This site on a bacterial carrier domain-containing protein posed a problem of mixed chemistry. Exposed leucines and a tyrosine lay among acidic and basic side chains, so a binder had to cover nonpolar surface while accommodating charges of both signs.

Target sequence: MSQQLIPEETVIEEVKKAVAETLNIDVKDVDADSSLINDLGAESLDFLDINYRLEQAFGIKMARHFIIEHIEELFGEGSAVNEDNELTDKAVRLLAIRFGEENLGELEAGSDMDEVPAMITVRSMAAGVMDILDSLPDKCGCGASQWETEGTKVKCGACGAPAPYKNGDELIKEWLEKTQEREKIF

Starting minibinder, 93 residues: HPPNGPLTPEEAHEVRELLIKILEELVRIGIEKGVKSEPFEQFLRKIAEMAENARNVTPEDLRMIVELAKPFFPPEDLEKVAELVDEAIEVAQ

Computed backbone of the complex, before any changes:
């Protein structure tokens, strides 16, 4: 069951703030569906800054590796990207399931893997944060089930321990395993 | 090649991962200490370029990271960076 303490709208607004601060633009100019790279001018290093800001805001650990690296770790070298750095059919199918077919833009089998980060939007980053927040267990390690918010962070109301979320990389690996079992893409 | 040439694929992967961790740490302390300047961004880009070409990274390249970081941070802020650099040097030599 998804956690009910921090709504997605709050997460979207915090992502907009992190993006705006990182890129030094007005938060009102950050549309949730704009591509960070293509529409807002983000560069690779900006994602490290944005991720750190979100980790501080929510008390979470963002994924350090993009889904393409996880696919190849799980299904083998060459499973997602061929030797010419081009996406395989199977990688595109997984991206379509993960991000929604409508959000692939022009990505297709044979596209350069370096084009994949351009899919990233405020909304897709917010979805990643929500996945982490939804990993909140029913009970604290102390045995209590009294999760409380403090700003955008969650702590145990009984003992004060911070929420023991799964990290983003762990969740991507779990999602890939479930999706492979269901869809049998590989 | 290990002694006098490009790193093996396994070594290059490990060095790349360590360079990414170094970038993450430098970004973290840059935000926390309010360091924001064009020279600092250029320094980070050089490390990112090293990570993209990790097979050709040398121990001397790695040693320079800590020295080049000193204008931006006092030594106590660089302890984790120095540890990661030492790990990367062990892989690269």
């Amino acid at each position: 069951m998804s956690q009910q303490l921090i709504p997605e709208e709050t997460v979207i607004e915090e992502v907009k703030k992190a993006v705006a601060e990182t890129l030094n633009i007005d938060v009102k100019d950050v549309d949730a569906d704009s591509s960070l790279i293509n529409d807002l001018g983000a560069e690779s290093l900006d994602f490290l800054d944005i991720n750190y800001r979100l980790e501080q805001a929510f008390g979470i650990k963002m994924a350090r590796h993009f889904i393409i690296e996880h696919i190849e770790e799980l299904f083998g070298e060459g499973s997602a990207v061929n030797e010419d750095n081009e996406l395989t059919d199977k990688a595109v199918r997984l991206l379509a399931i993960r991000f929604g077919e409508e959000n692939l833009g022009e990505l297709e089998a044979g596209s350069d893997m370096d084009e994949v980060p351009a899919m990233i939007t405020v909304r897709s980053m917010a979805a990643g944060v929500m996945d982490i927040l939804d990993s909140l267990p029913d009970k604290c390690g102390c045995g209590a089930s009294q999760w409380e918010t403090e700003g955008t962070k969650v702590k145990c109301g009984a003992c004060g321990a911070p929420a023991p979320y799964k990290n983003g990389d762990e969740l991507i690996k779990e999602w890939l395993e479930k999706t492979q079992e269901r869809e049998k893409i590989f | 090649h290990p002694p006098n040439g490009p790193l093996t694929p396994e070594e290059a992967h490990e060095v790349r991962e360590l360079l990414i961790k170094i970038l993450e740490e430098l970004v973290r302390i840059g935000i926390e200490k309010g360091v924001k300047s064009e020279p600092f961004e250029q320094f980070l880009r050089k490390i990112a370029e090293m990570a993209e070409n990790a097979r050709n990274v040398t121990p001397e390249d790695l040693r320079m990271i800590v020295e080049l970081a000193k204008p931006f941070f006092p030594p106590e802020d660089l302890e984790k960076v120095a540890e990661l650099v030492d790990e990367a040097i062990e892989v690269a030599q």

All structures and outcomes were computed rather than measured, with each effect judged by comparing predicted interfaces. Each variant was made by mutating the running best, initially the starting binder, and was compared with it.

## Variant 1

Isoleucine 20 to alanine with isoleucine 31 to glutamate, both in helix 1, greatly impaired predicted binding. Binder Ile31 had rested against target Asp49 and Tyr52, while Ile20 had only grazed target Arg64. The variant could not be placed reliably. Repulsion between the new glutamate and target Asp49 was plausible, but neither mutation was tested alone.

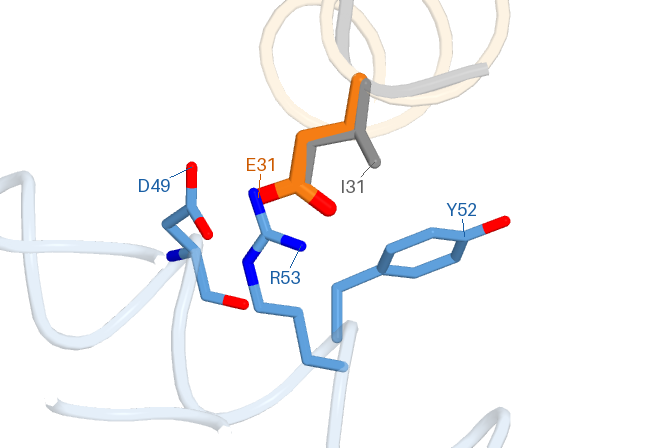
Isoleucine 31 (gray) to glutamate (orange), laid onto the earlier pose, with target Asp49, Tyr52 and Arg53 in blue. Throughout, dashed lines are the polar contacts of just the one model drawn; some don't hold up in repeat predictions, and the text doesn't count them.

## Variant 2

According to the prediction, alanine 48 to glutamate in helix 2 made the binder better at holding the target. The alanine had made no stable contact, whereas the longer, polar glutamate hydrogen-bonded to target Ser44 and lay against target Leu45. Although binder Leu44 loosened from that leucine, this variant became the running best.

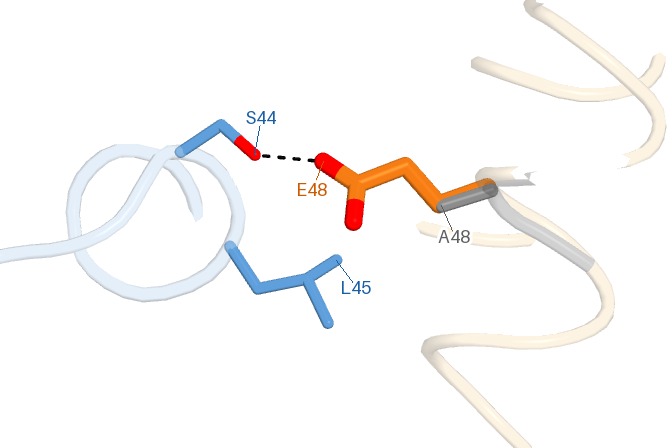
Alanine 48 to glutamate, with target Ser44 and Leu45.

## Variant 3

With valine 27 to methionine in helix 1, computed affinity fell sharply. The valine had nestled against target Leu48 and Asp49, and the variant yielded no trustworthy complex. The longer methionine probably did not fit this space.

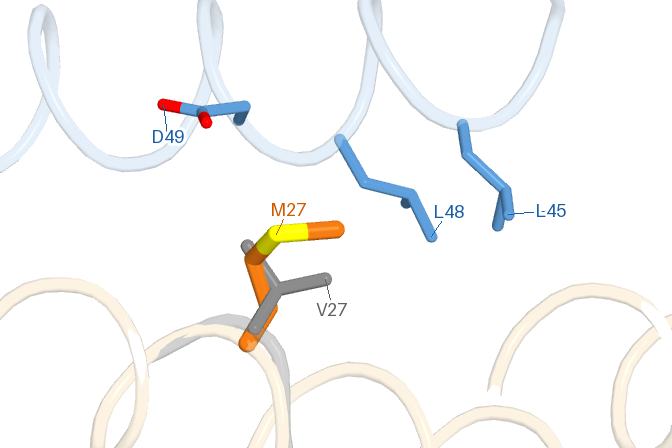
Valine 27 to methionine, with target Leu45, Leu48 and Asp49.

## Variant 4

Leucine 44 to alanine in helix 2 impaired predicted binding. The leucine had only brushed target Leu45, and the alanine packed against it, so the local contacts did not explain the loss.

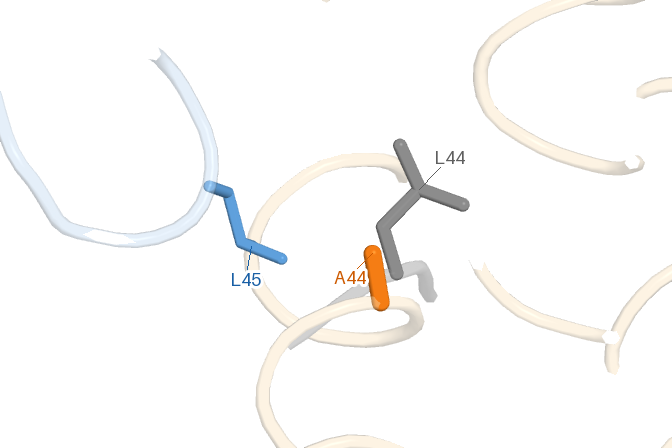
Leucine 44 to alanine, with target Leu45.

## Variant 5

Lysine 21 to aspartate with arginine 28 to lysine, both in helix 1, was predicted to make the binder far better at holding the target. Binder Lys21 had placed a positive charge beside target Arg64, and Asp21 replaced that likely repulsion with a salt bridge. Position 28 stayed against target Tyr52. Target Arg64 also gained a backbone hydrogen bond with binder Glu17 and packing from binder Ile20, while binder Glu24 paired with target Lys61. Both mutations were carried forward.

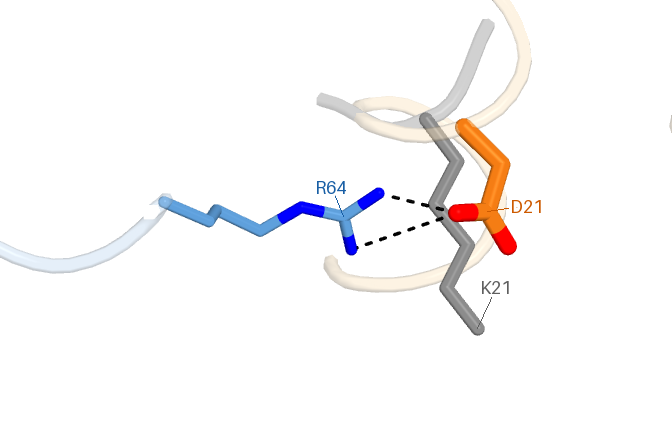
Lysine 21 to aspartate, with target Arg64.

## Variant 6

Under glutamate 24 to aspartate in helix 1 and glutamate 48 to aspartate in helix 2, modelled affinity dropped steeply. Binder Asp24 kept the salt bridge to target Arg64 but lost target Lys61, and binder Asp48 still touched target Leu45 but lost the hydrogen bond to target Ser44. Binder Glu17 and Ile20 also disengaged from Arg64. Since charge was conserved, reach probably mattered at one or both positions.

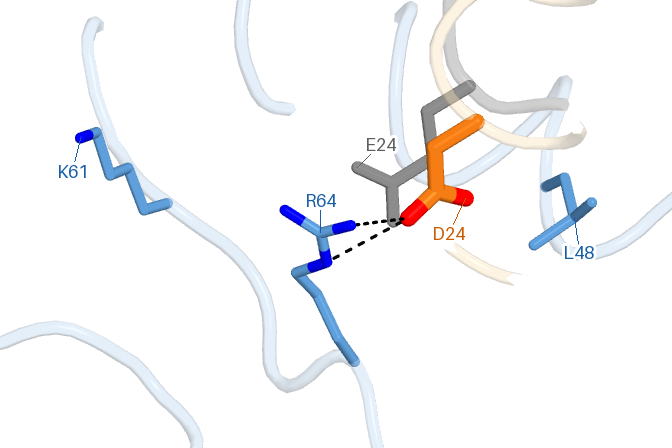
Glutamate 24 to aspartate, with target Leu48, Lys61 and Arg64.

## Variant 7

Aspartate 21 to tyrosine weakened predicted binding. The salt bridge to target Arg64 gave way to a hydrogen bond and packing, and that arginine lost its backbone hydrogen bond with binder Glu17. A neutral ring apparently could not replace the compact acid.

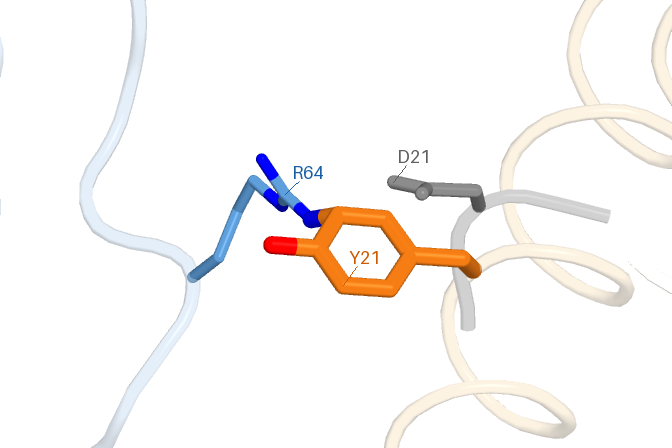
Aspartate 21 to tyrosine, with target Arg64.

## Variant 8

In the prediction, glutamate 17 to isoleucine with glutamate 24 to aspartate, both in helix 1, left the binder far worse at holding the target. Binder Glu17 had made polar contacts with target Arg64 and His65, whereas isoleucine merely leaned on the histidine. Binder Asp24 again missed target Lys61. Either loss could have contributed.

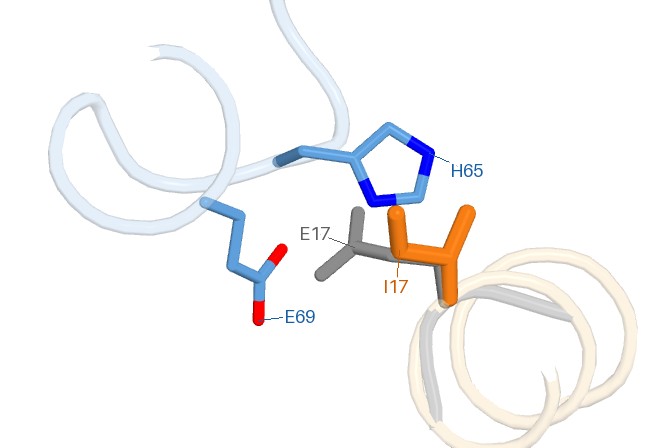
Glutamate 17 to isoleucine, with the old binder laid onto the new pose beside target His65 and Glu69.

## Variant 9

With asparagine 4 to glycine and valine 27 to isoleucine, computed affinity hardly moved. Loop position 4 had no stable target contact before or after, and binder Ile27 kept the packing against target Leu48 and Asp49. Isoleucine branches near the backbone as valine does, which may explain why it was tolerated where methionine was not. The running best was unchanged.

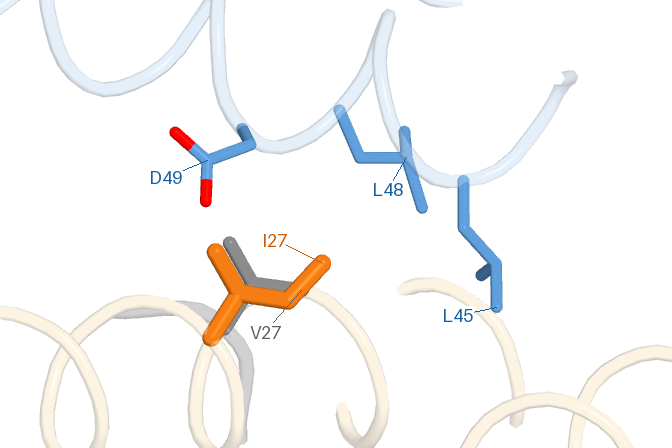
Valine 27 to isoleucine, with target Leu45, Leu48 and Asp49.

## Variant 10

Aspartate 21 to glutamate impaired modelled binding. The longer acid lay against target Arg64 without forming the salt bridge. Binder Glu17 lost its backbone hydrogen bond to that arginine, and binder Glu24 lost target Lys61. Negative charge alone thus seemed insufficient at this position.

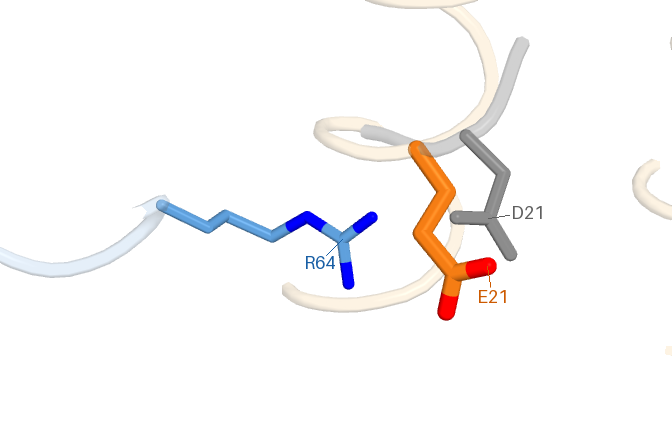
Aspartate 21 to glutamate, with target Arg64.

## Variant 11

Glutamate 32 to phenylalanine in helix 1 made the predicted hold on the target much weaker. The glutamate had hydrogen-bonded to target Tyr52, while phenylalanine found no lasting contact. The tyrosine apparently needed a polar partner here more than another ring.

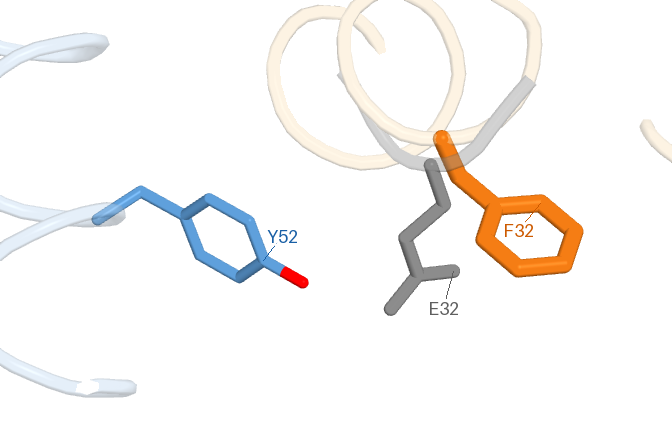
Glutamate 32 to phenylalanine, with target Tyr52.

## Variant 12

Under glutamate 17 to aspartate and isoleucine 31 to alanine, expected affinity fell greatly. Binder Asp17 retained the backbone hydrogen bond to target Arg64 but lost the salt bridge to it and the hydrogen bond to target His65. Binder Ile31 had covered target Asp49, Tyr52 and Arg53, whereas alanine reached only the tyrosine. The costs of the two shortenings could not be separated.

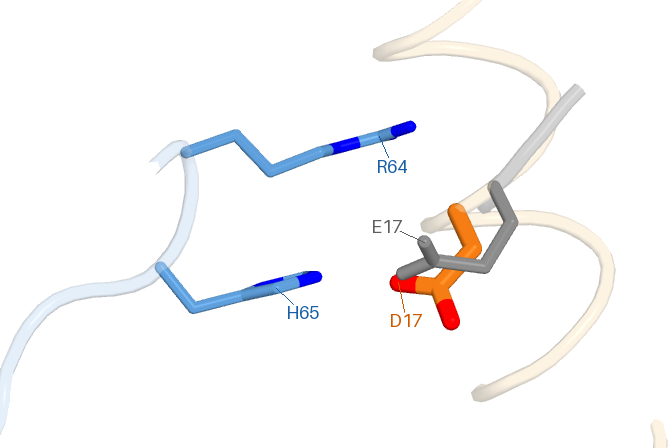
Glutamate 17 to aspartate, with target Arg64 and His65.

## Variant 13

Leucine 23 to arginine with glutamate 24 to proline severely impaired predicted binding. Binder Leu23 had contacted target Leu48, and Glu24 had bridged target Lys61 and Arg64. No dependable binding geometry emerged. Proline may have distorted helix 1, or the new arginine may have brought charge onto nonpolar surface.

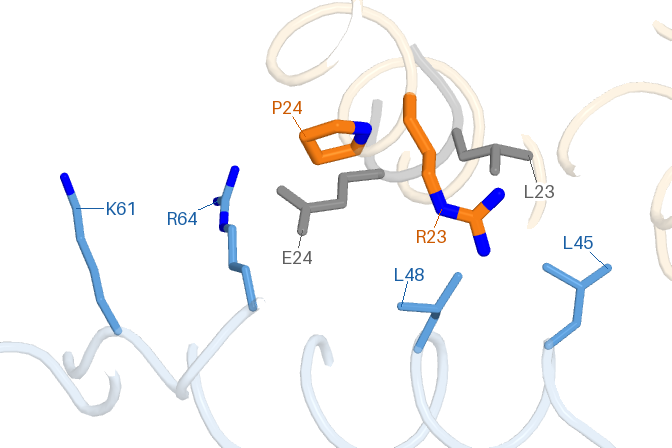
Leucine 23 to arginine and glutamate 24 to proline, with target Leu45, Leu48, Lys61 and Arg64.

## Variant 14

According to the prediction, glutamate 41 to arginine in helix 2 strengthened the binder's hold. The glutamate had scarcely reached target Leu45, whereas arginine formed salt bridges with target Glu43 and Asp46, suggesting a better charge match. Binder Lys36 also gained a hydrogen bond to the backbone of target Glu21. This variant became the running best.

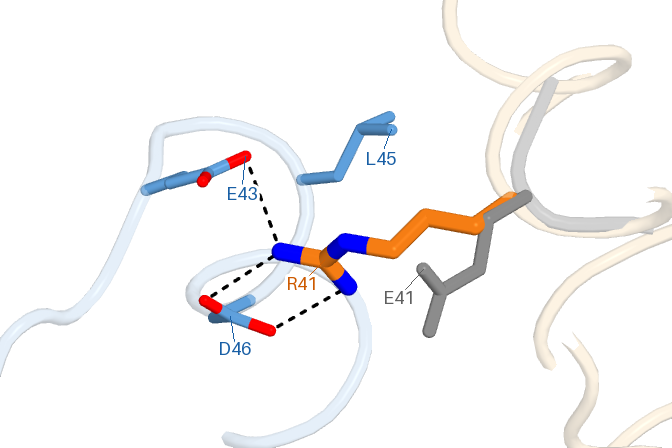
Glutamate 41 to arginine, with target Glu43, Leu45 and Asp46.

## Variant 15

With glutamate 48 to arginine, computed affinity declined. Both side chains hydrogen-bonded to target Ser44 and lay against target Leu45, so the contacts left the difference unexplained.

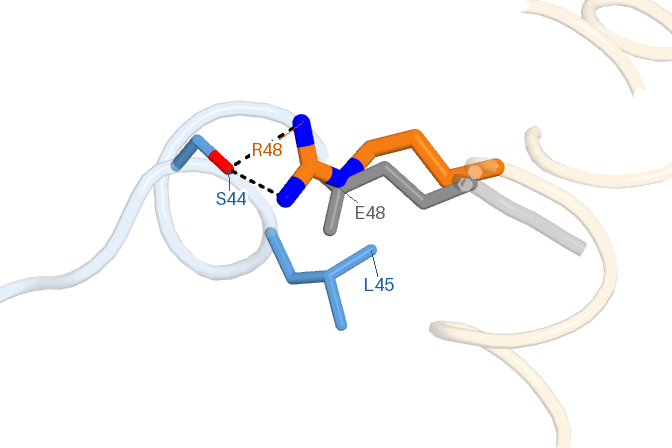
Glutamate 48 to arginine, with target Ser44 and Leu45.

## Variant 16

Lysine 36 to asparagine, in a loop, with arginine 41 to glutamate weakened predicted binding. Binder Asn36 lost the hydrogen bond to the backbone of target Glu21, though it also removed a like charge near target Arg53. Binder Glu41 gave up the salt bridges to target Glu43 and Asp46. Undoing the earlier gain at position 41 could account for the decline, leaving the asparagine's effect unknown.

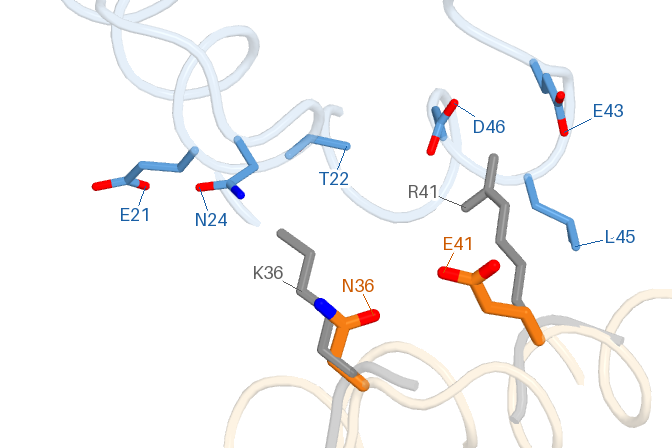
Lysine 36 to asparagine and arginine 41 to glutamate, with target residues including Glu21, Glu43 and Asp46.

## Variant 17

Aspartate 21 to lysine was predicted to make the binder worse at holding the target. Lysine touched target Arg64 but could not form a salt bridge, and the neighboring contacts gained in variant 5 disappeared. Because binder Lys28 remained, this reversal isolated a contribution from Asp21.

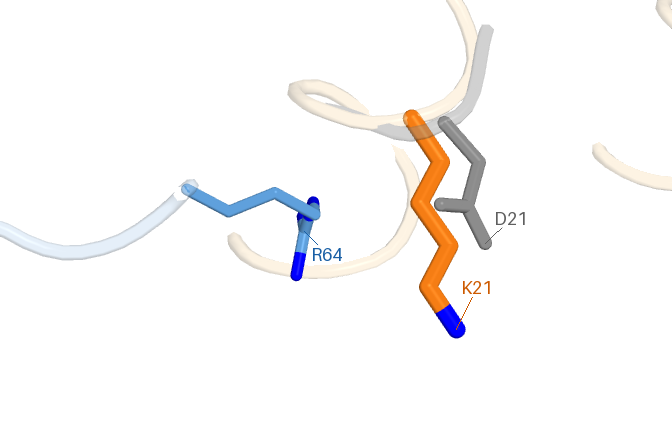
Aspartate 21 to lysine, with target Arg64.

## Variant 18

Under aspartate 21 to lysine and glutamate 24 to alanine, modelled affinity dropped sharply. Both positions lost their salt bridges to target Arg64, position 24 also lost target Lys61, and binder Glu17 released the arginine. The decline exceeded that from the lysine alone, suggesting that binder Glu24 made its own contribution.

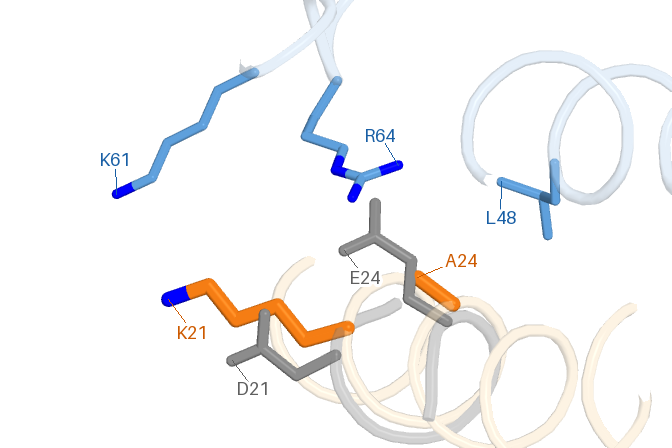
Aspartate 21 to lysine and glutamate 24 to alanine, with target Leu48, Lys61 and Arg64.

## Overall result

Variant 14 was the best design, with predicted binding far better than that of the start. It carried lysine 21 to aspartate, arginine 28 to lysine, glutamate 41 to arginine and alanine 48 to glutamate.

Final sequence: HPPNGPLTPEEAHEVRELLIDILEELVKIGIEKGVKSEPFRQFLRKIEEMAENARNVTPEDLRMIVELAKPFFPPEDLEKVAELVDEAIEVAQ

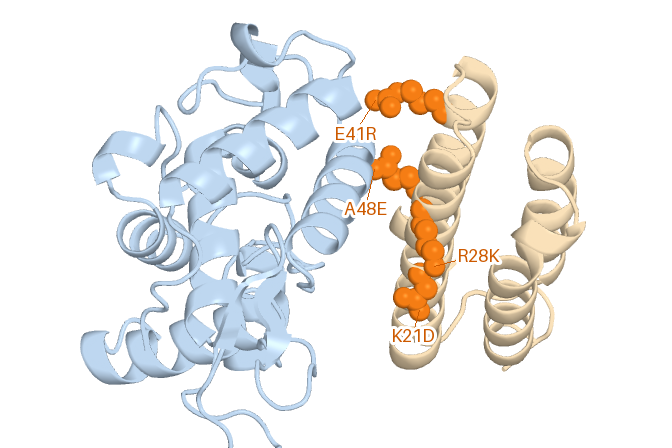
The final complex, with the target pale blue, the binder pale orange and side chains that differ from the start as orange spheres.

The predictions favored a nonpolar center flanked by matched charges. On binder helix 1, Glu17, Asp21 and Glu24 engaged the target's Lys61, Arg64 and His65 patch. Length appeared to matter, with aspartate preferred at 21 and, judging only from paired mutations, glutamate at 17 and 24. Binder Leu23, valine or isoleucine at 27, and Ile31 covered the surface around target Leu48 and Tyr52, while binder Glu32 hydrogen-bonded to the tyrosine. On helix 2, the predictions favored arginine at 41 facing target Glu43 and Asp46, leucine over alanine at 44, and glutamate at 48 beside target Ser44.

They disfavored methionine at binder position 27, phenylalanine at 32, arginine at 48, like charges facing either charged patch, and paired mutations that shortened contacting side chains or put proline into helix 1.